Nanobody replacements against a YgiT-type zinc finger protein

Target, a bacterial YgiT-type zinc finger domain-containing protein: MKCHICGGEVKVATSDMPFKLEANRIVIFKNLPVLQCGQCGEYLIEDPVMARVEEMLDRIDASAELEIVRYAA

Starting nanobody (VHH): QVQLVESGGGLVQPGGSLRLSCAASGFRLILYTVAWFRQAPGKEREGVSWLIPLWGSTTYVDSVKDRFTISRHNANNTVYLQMNMLKPEDTAIYYCAASRYLQRPRAPSDYDYWGQGTQVTVSS

The predicted pose of the binder on its target:
Amino acid sequence: MKCHICGGEVKVATSDMPFKLEANRIVIFKNLPVLQCGQCGEYLIEDPVMARVEEMLDRIDASAELEIVRYAA
Amino acid sequence: QVQLVESGGGLVQPGGSLRLSCAASGFRLILYTVAWFRQAPGKEREGVSWLIPLWGSTTYVDSVKDRFTISRHNANNTVYLQMNMLKPEDTAIYYCAASRYLQRPRAPSDYDYWGQGTQVTVSS
Repeated sequence: MKCHICGGEVKVATSDMPFKLEANRIVIFKNLPVLQCGQCGEYLIEDPVMARVEEMLDRIDASAELEIVRYAA
Repeated sequence: QVQLVESGGGLVQPGGSLRLSCAASGFRLILYTVAWFRQAPGKEREGVSWLIPLWGSTTYVDSVKDRFTISRHNANNTVYLQMNMLKPEDTAIYYCAASRYLQRPRAPSDYDYWGQGTQVTVSS
């Protein structure tokens, strides 16, 4: 697969990703399945993984300002 | 399924303000890079402002910096573009777009989902 940004090779990887949900609320997903360009370092996330992350977000305590969650398919 | 709908365009005098809205259904905007693009007659579609989901970073092209502000309201799954000190050269169709690329997709081809556009006209 080719990176749309730079034309480099895109490879399957996992990464820890911090999503800012609110002004004072961050959730870090550990071991998030990503595709990463080996040339420019850009990340993308495929739709099934995004849908799963959305499901996981629905179960996270909204009162926590920082939460670290391990991705689980 | 997945849909982006822009609103808030209109006719405004130079120096005026408008706030564009981009409402999403079928997915959560907070997980995607969201950008505003614009296209003036006879010109190519160009990026204006970007909201990156990682750490919530924002960026702007130089021509709108300090006049436009991109923001997100998660409860209604909507991204906004506040446009102040509008100039005739800001006249364009404004498009909202979302991308699975998480760091800084720039070109229109880097975006997976698009709205249909809202017209902004700045004239005396």

The site has three parts. A target helix offers hydrophobic Met50 and Val53, beside acidic Asp47, Glu54 and Asp58, to the binder's CDR1 loop. The target strand from Met17 to Glu22 meets CDR2 and nearby framework, while target His4, Ile5 and the stretch from Gly41 to Glu46 meet CDR3. Numbering is sequential along each chain and follows no antibody scheme.

Every structure and outcome here is computed, and none has been confirmed by experiment. Each step is compared with the working design, the best so far, which changes only when replacements are kept.

1. Problem: Is the L54I + R100Y variant predicted to be a weaker or stronger partner for the target? Solution: Far weaker, it appears, so the starting design stays. Binder Leu54 rests on target Met17, Pro18 and Phe19, and binder Arg100 lies against target Leu44 and forms a salt bridge with Glu46. Tyrosine cannot supply that charge, a possible cause, but the variant has no reliable pose to inspect.

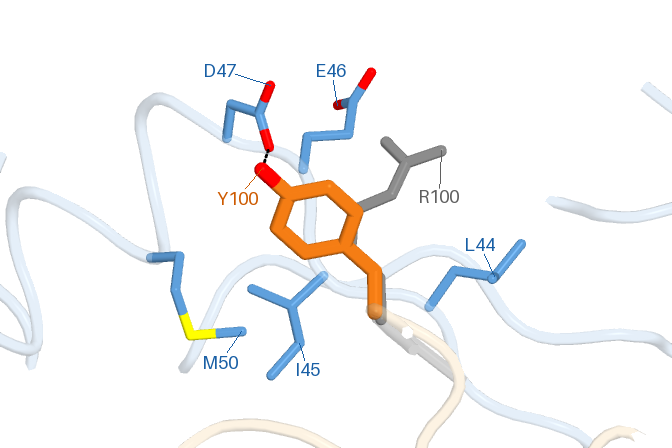
R100Y beside target Leu44, Glu46 and Asp47, with the old side chain gray, the new one orange and target residues blue. Here and below, any dashes link polar atoms that lie close in one sampled model; the text follows the consensus of the predictions, so the two can differ.

2. Problem: What is your verdict on L54Q + Y101H: a help, a hindrance or neither for predicted binding? Solution: A hindrance, and the pair is dropped. Binder Tyr101 touches target His4, Ile5, Glu42 and Leu44 and hydrogen-bonds to the His4 backbone. Making both it and binder Leu54 more polar may weaken separate patches at once, though the new contacts are uncertain.

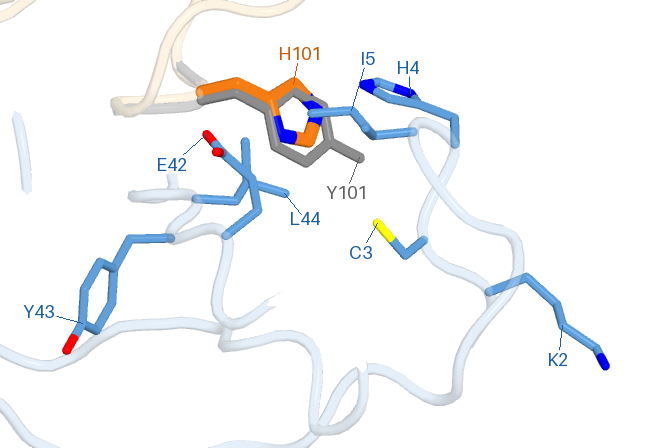
Y101H among target His4, Ile5, Glu42 and Leu44.

3. Problem: Determine whether predicted binding rises after I30Y + L54Q. Solution: No, it stays about flat, and neither is kept. Binder Tyr30 meets target Leu21 as isoleucine does. Binder Gln54 retains target Met17, gives up Pro18 and Phe19, and adds a backbone hydrogen bond with Lys20. Elsewhere, binder Trp55 loses its backbone bond to target Pro18. The gains and losses may roughly cancel.

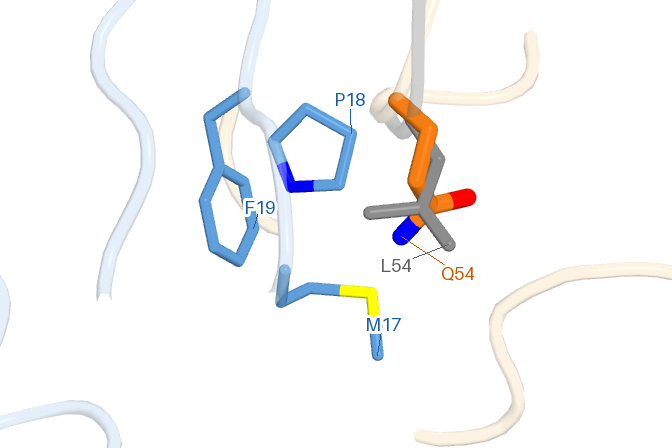
L54Q beside target Met17, Pro18 and Phe19.

4. Problem: Does L31T + L54T + Y113F tend to improve or spoil modelled binding? Solution: It tends to spoil it, and the set is discarded. Binder Leu31 sits among target Phe19, Met50, Val53 and Glu54, whereas binder Tyr113 only grazes target Asp47. No dependable pose emerges, but short, polar threonines probably cover less hydrophobic surface than the leucines they replace.

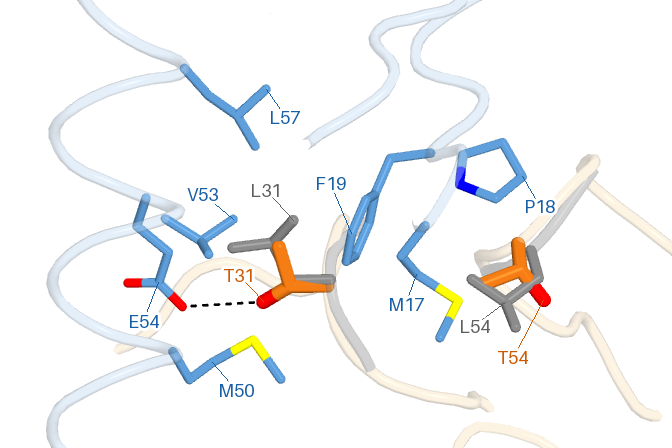
L31T and L54T near target Met17, Phe19, Met50 and Val53.

5. Problem: Is R28D + R100F + Y113R expected to make a weaker or stronger partner? Solution: A much weaker one, so nothing carries forward. Binder Arg28 and Arg100 form salt bridges with target Asp58 and Glu46, respectively. The variant's placement is uncertain, but removing these charges and bringing aspartate toward an acidic helix plausibly trades attraction for repulsion.

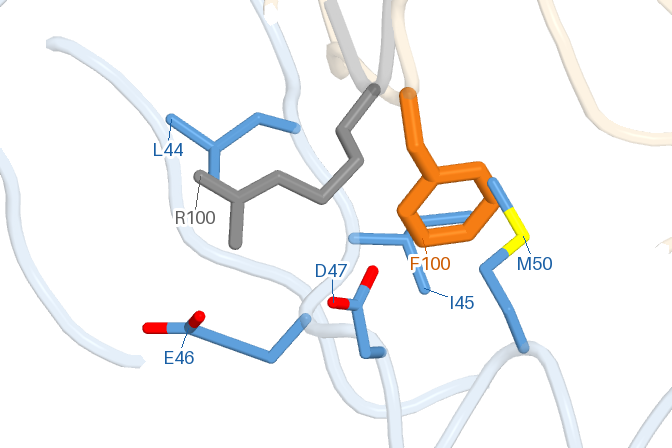
R100F, laid onto the earlier design's pose, near target Leu44, Glu46 and Asp47.

6. Problem: Would you call F27R a help, a hindrance or neither for computed binding? Solution: A help, and it joins the working design. Binder Phe27 hardly reaches target Glu54, whereas Arg27 lies against target Ala51 and Glu54 and forms a salt bridge with the latter. This lone replacement earns the credit, probably because a long, positive side chain suits the acidic helix.

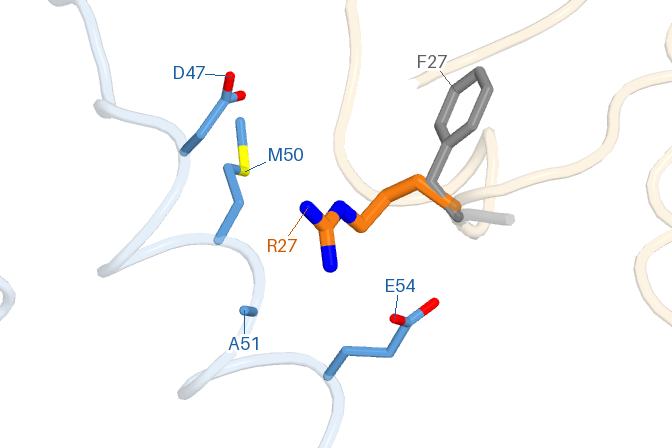
F27R beside target Asp47, Met50, Ala51 and Glu54.

7. Problem: Determine whether modelled binding rises after Y101H. Solution: No, it is essentially level, and tyrosine stays. Binder His101 still touches target Ile5, Glu42 and Leu44 but loses the packing and hydrogen bond with His4. A smaller ring therefore seems adequate here, and the loss in step 2 may depend on the combination or on the earlier background.

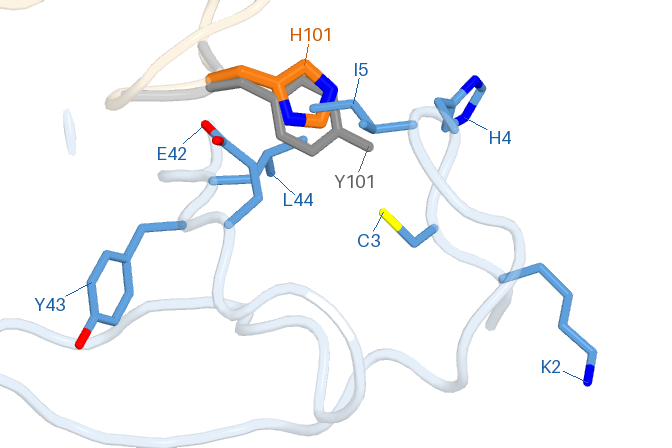
Y101H with target His4, Ile5, Glu42 and Leu44.

8. Problem: Is L31E + G56I + Y101H expected to improve or spoil binding? Solution: To spoil it badly, and the set is rejected. With no trustworthy pose, the causes are inferred. Glutamate puts a charge in the largely hydrophobic seat of binder Leu31, and isoleucine adds bulk where binder Gly56 brushes target Lys20. Step 7 makes Y101H the least likely cause on its own.

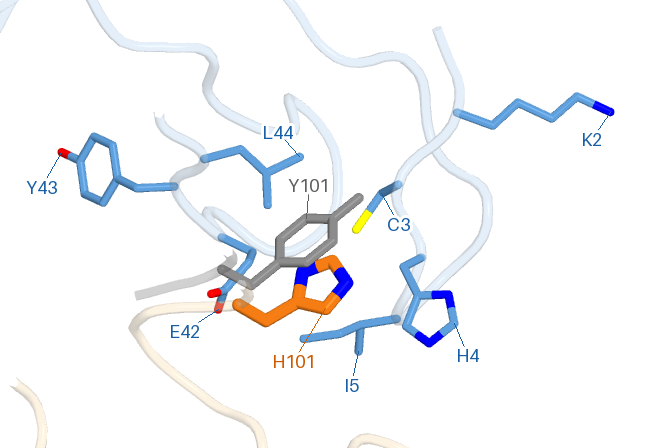
Y101H near target His4, Ile5, Tyr43 and Leu44.

9. Problem: Is the R27Y + L31W variant a weaker or stronger partner in the prediction? Solution: Apparently neither, so the working design stands. Binder Tyr27 lacks arginine's salt bridge but lies on target Met50, Ala51 and Glu54. Binder Trp31 keeps leucine's partners, reaches target Phe29 and Leu57, and hydrogen-bonds to Glu54. The wider contact may offset the missing charge.

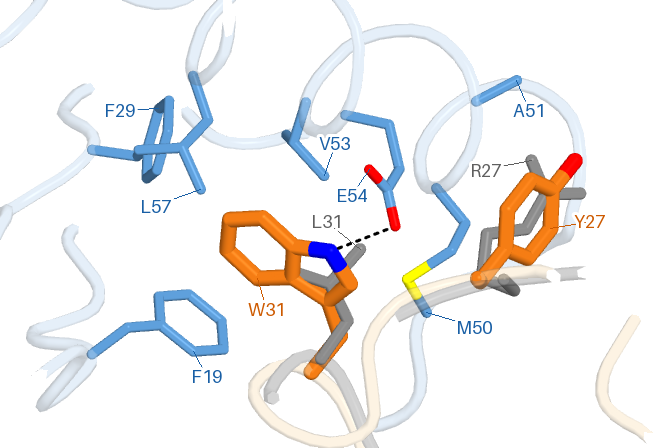
L31W and R27Y against target Phe19, Phe29, Met50, Glu54 and Leu57.

10. Problem: Give your verdict on Y32K + L102H: a help, a hindrance or neither for predicted binding? Solution: A severe hindrance, and both are dropped. Binder Tyr32 leans on target Met50, while binder Leu102 nestles against target Met17, Tyr43 and Ile45. Charged or polar side chains probably suit these greasy surfaces poorly, although the variant cannot be placed with confidence.

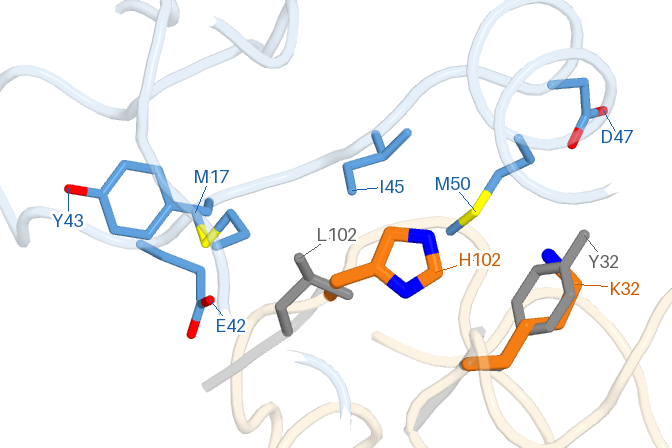
L102H and Y32K, laid onto the earlier design's pose, near target Met17, Tyr43, Ile45 and Met50.

11. Problem: Work out whether computed binding rises after R104I. Solution: No, it stays about the same, and arginine remains. Binder Arg104 hydrogen-bonds to the backbone of target Cys40 and, through its own backbone, to target Glu42. Isoleucine makes no lasting contact, which suggests that these bonds contribute little.

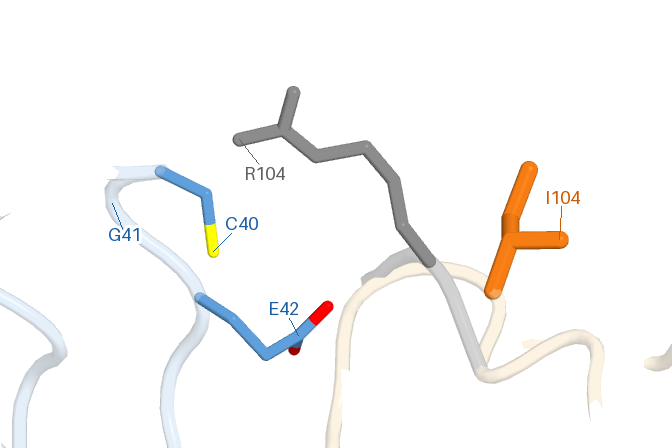
R104I beside target Cys40, Gly41 and Glu42.

12. Problem: Does R27K + Y101D tend to improve or spoil predicted binding? Solution: It spoils it greatly, and neither is kept. Binder Lys27 only skims the helix, losing the salt bridge to target Glu54. Binder Asp101 loses target His4 and Leu44 and puts a negative charge close to Glu42. Since histidine is tolerated there, repulsion and the missing ring are likely contributors, though lysine may share the blame.

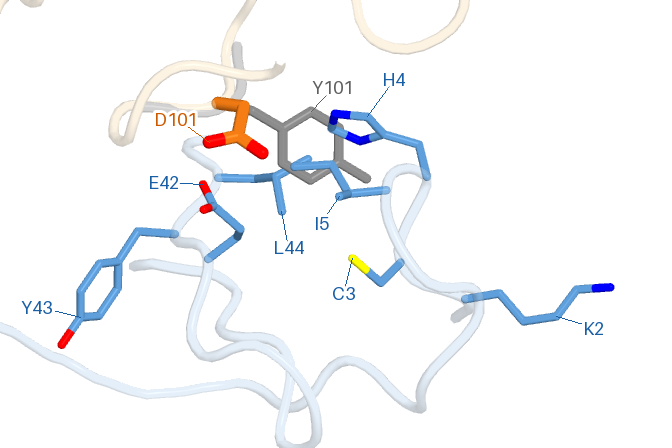
Y101D among target His4, Ile5, Glu42 and Leu44.

13. Problem: Is R28Y + L31W + R100F modelled as a weaker or stronger partner? Solution: Far weaker, so it is set aside. In the working design, binder Arg28 pairs with target Glu54 and Asp58, and binder Arg100 touches target Leu44 and shares a backbone bond with Ile45. The variant has no convincing pose. Because tryptophan fits in step 9, suspicion falls mainly on exchanging the arginines for uncharged rings.

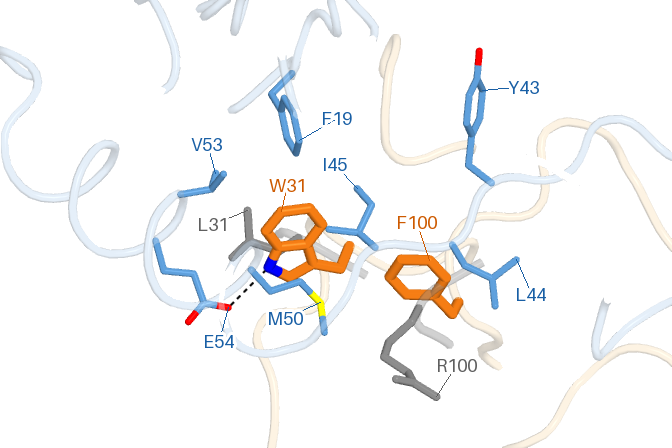
L31W and R100F near target Phe19, Leu44, Ile45 and Met50.

14. Problem: Is L31Y + Y32L + G56A a help, a hindrance or neither for modelled binding? Solution: A large hindrance, and the set is discarded. Binder Tyr31 and Leu32 keep their predecessors' partners, and binder Ala56 settles against target Lys20. Nearby, binder Arg27 loses its packing with target Ala51 and Glu54, and binder Ile30 leaves target Leu21. CDR1 may have shifted, but the contacts do not fully explain so large a fall.

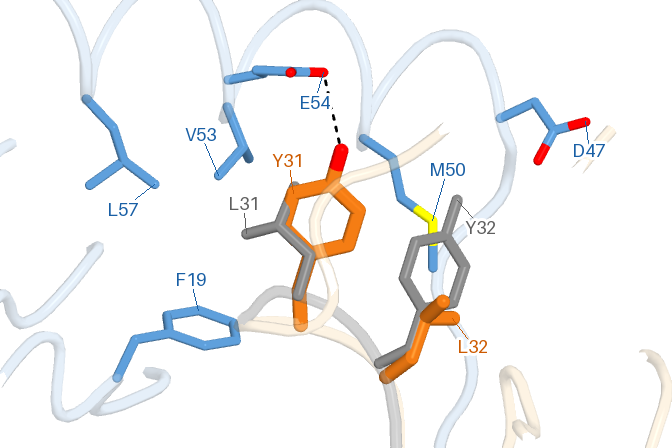
L31Y and Y32L beside target Phe19, Met50, Val53 and Glu54.

15. Problem: Determine whether predicted binding rises after R28G + Y101F + L102W. Solution: No, it falls, and the working design is unchanged. Binder Gly28 keeps a backbone bond to target Glu54 but forfeits the salt bridges. Binder Phe101 loses target Leu44 and the hydrogen bond to His4. Binder Trp102 reaches target Phe19 but gives up its backbone pairing with Tyr43. The added bulk apparently fails to repay the lost polar contacts.

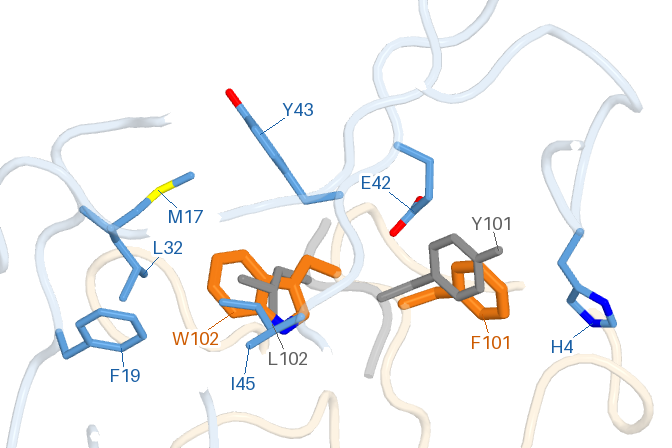
L102W and Y101F near target His4, Met17, Phe19, Glu42 and Tyr43.

16. Problem: Would you expect R27E + L54Y + R100N to improve or spoil computed binding? Solution: It spoils it severely, and all are dropped. Glutamate reverses the charge that binder Arg27 presents to target Glu54, asparagine removes a positive charge near target Glu46 and Asp47, and tyrosine may crowd the strand at target Pro18. Charge mismatch is plausible, but there is no reliable pose to confirm it.

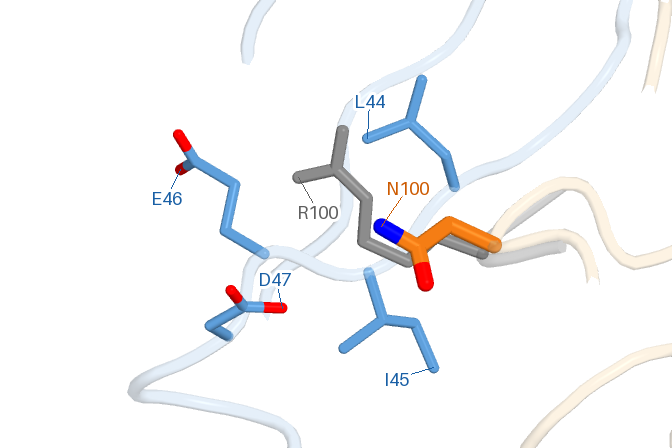
R100N beside target Leu44, Ile45, Glu46 and Asp47.

17. Problem: Is the I30L + R100K variant predicted to be a weaker or stronger partner? Solution: Stronger, it appears, and both enter the working design. Binder Leu30 keeps target Leu21 but lets go of Lys20. Binder Lys100 retains the backbone bond with target Ile45 and exchanges contact with Leu44 for a salt bridge to Asp47. That bridge may explain the gain, though neither replacement is tested alone.

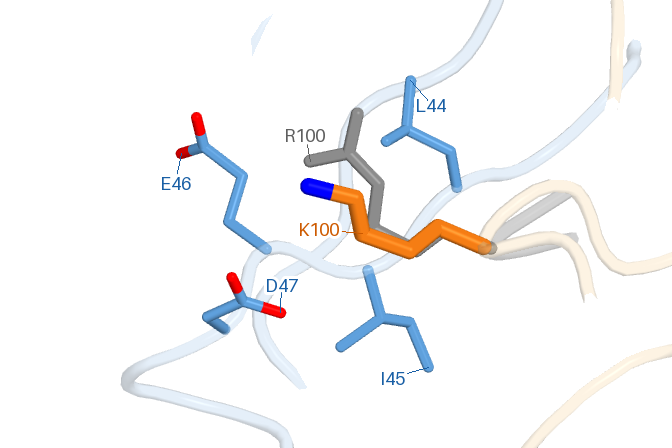
R100K beside target Leu44, Ile45, Glu46 and Asp47.

18. Problem: What is your verdict on R27F: a help, a hindrance or neither for predicted binding? Solution: A hindrance, so arginine stays. The restored binder Phe27 scarcely touches target Glu54, losing that salt bridge and the contact with Ala51. Binder Arg28 also loses its bridge to target Glu54. The reversal supports the reading of step 6 in a newer background.

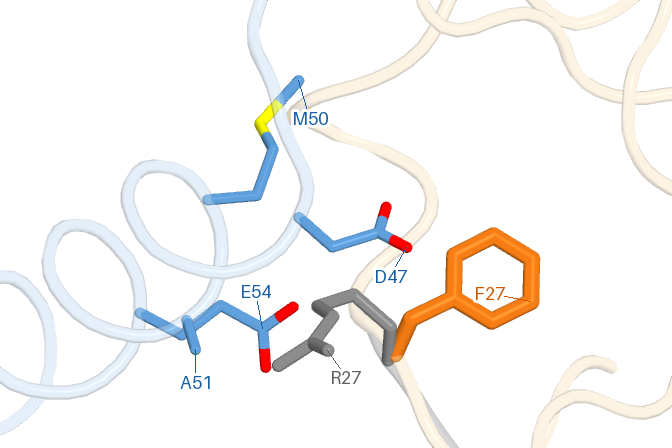
R27F beside target Asp47, Met50, Ala51 and Glu54.

19. Problem: Determine whether modelled binding rises after Y32I + D110G + Y113V. Solution: Yes, it rises, and all are kept. Binder Ile32 now only grazes target Met50, binder Gly110 only grazes target His4 and Ile5, and binder Val113 has no stable contact. Meanwhile, binder Leu31 reaches target Leu57 and binder Pro105 meets target Ile5, though some other contacts lapse. Smaller side chains may let the loops settle, and shedding an aspartate may suit the acidic site, but the contacts leave the cause open.

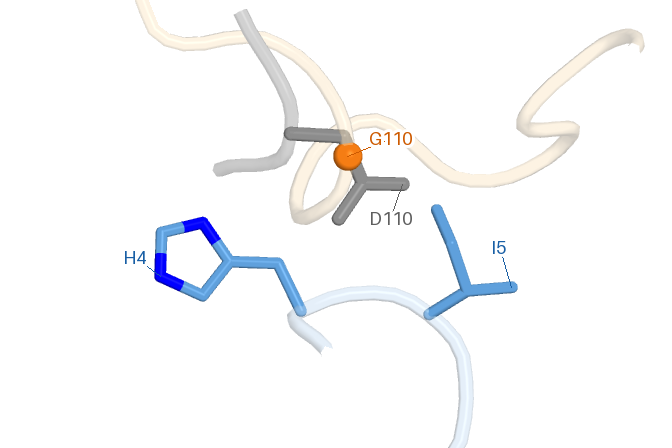
D110G beside target His4 and Ile5.

The best design overall carries F27R + I30L + Y32I + R100K + D110G + Y113V. It is predicted to be a far better binder than the start, with moderate confidence in its modelled interface.

Final nanobody: QVQLVESGGGLVQPGGSLRLSCAASGRRLLLITVAWFRQAPGKEREGVSWLIPLWGSTTYVDSVKDRFTISRHNANNTVYLQMNMLKPEDTAIYYCAASKYLQRPRAPSGYDVWGQGTQVTVSS

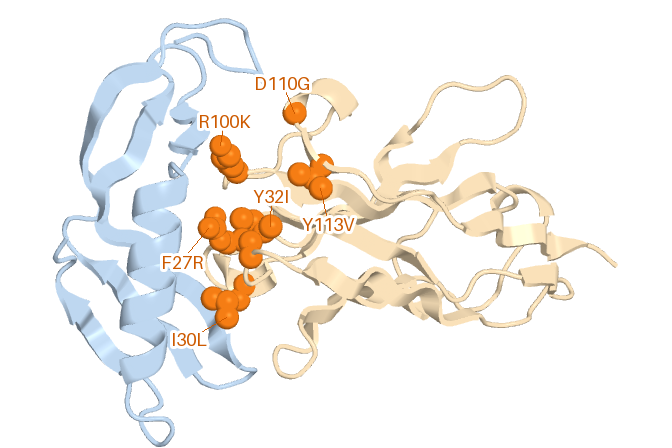
The whole final complex, with the target pale blue, the binder pale orange and side chains that differ from the start as orange spheres.

The predictions favor positive charge facing the target's acidic helix. Binder Arg27 pairs with target Asp47 and Glu54, binder Arg28 with target Asp58, and binder Lys100 with target Asp47. Arginine at position 27 has the firmest support, being tested alone in both directions.

They also favor hydrophobic side chains beside those charges: binder Leu31 between target Phe19 and the helix, and binder Leu102 against target Met17, Tyr43 and Ile45, with its backbone pairing intact. Binder position 101 suits a ring, tyrosine or histidine. Binder Leu30, Pro53, Leu54 and Trp55 cover the target strand, supported by hydrogen bonds from binder Arg72 and Asn74, although of these only positions 30 and 54 are varied. Binder position 104 seems tolerant, and smaller residues at 32, 110 and 113 are favored as a group.

The predictions disfavor designs with acidic residues at binder positions 27, 28, 31 or 101, uncharged residues at 28 or 100, or threonine at 31 or histidine at 102 in place of leucine. These warnings all come from combined replacements, so they mark patterns to avoid without fixing the cost of any single change.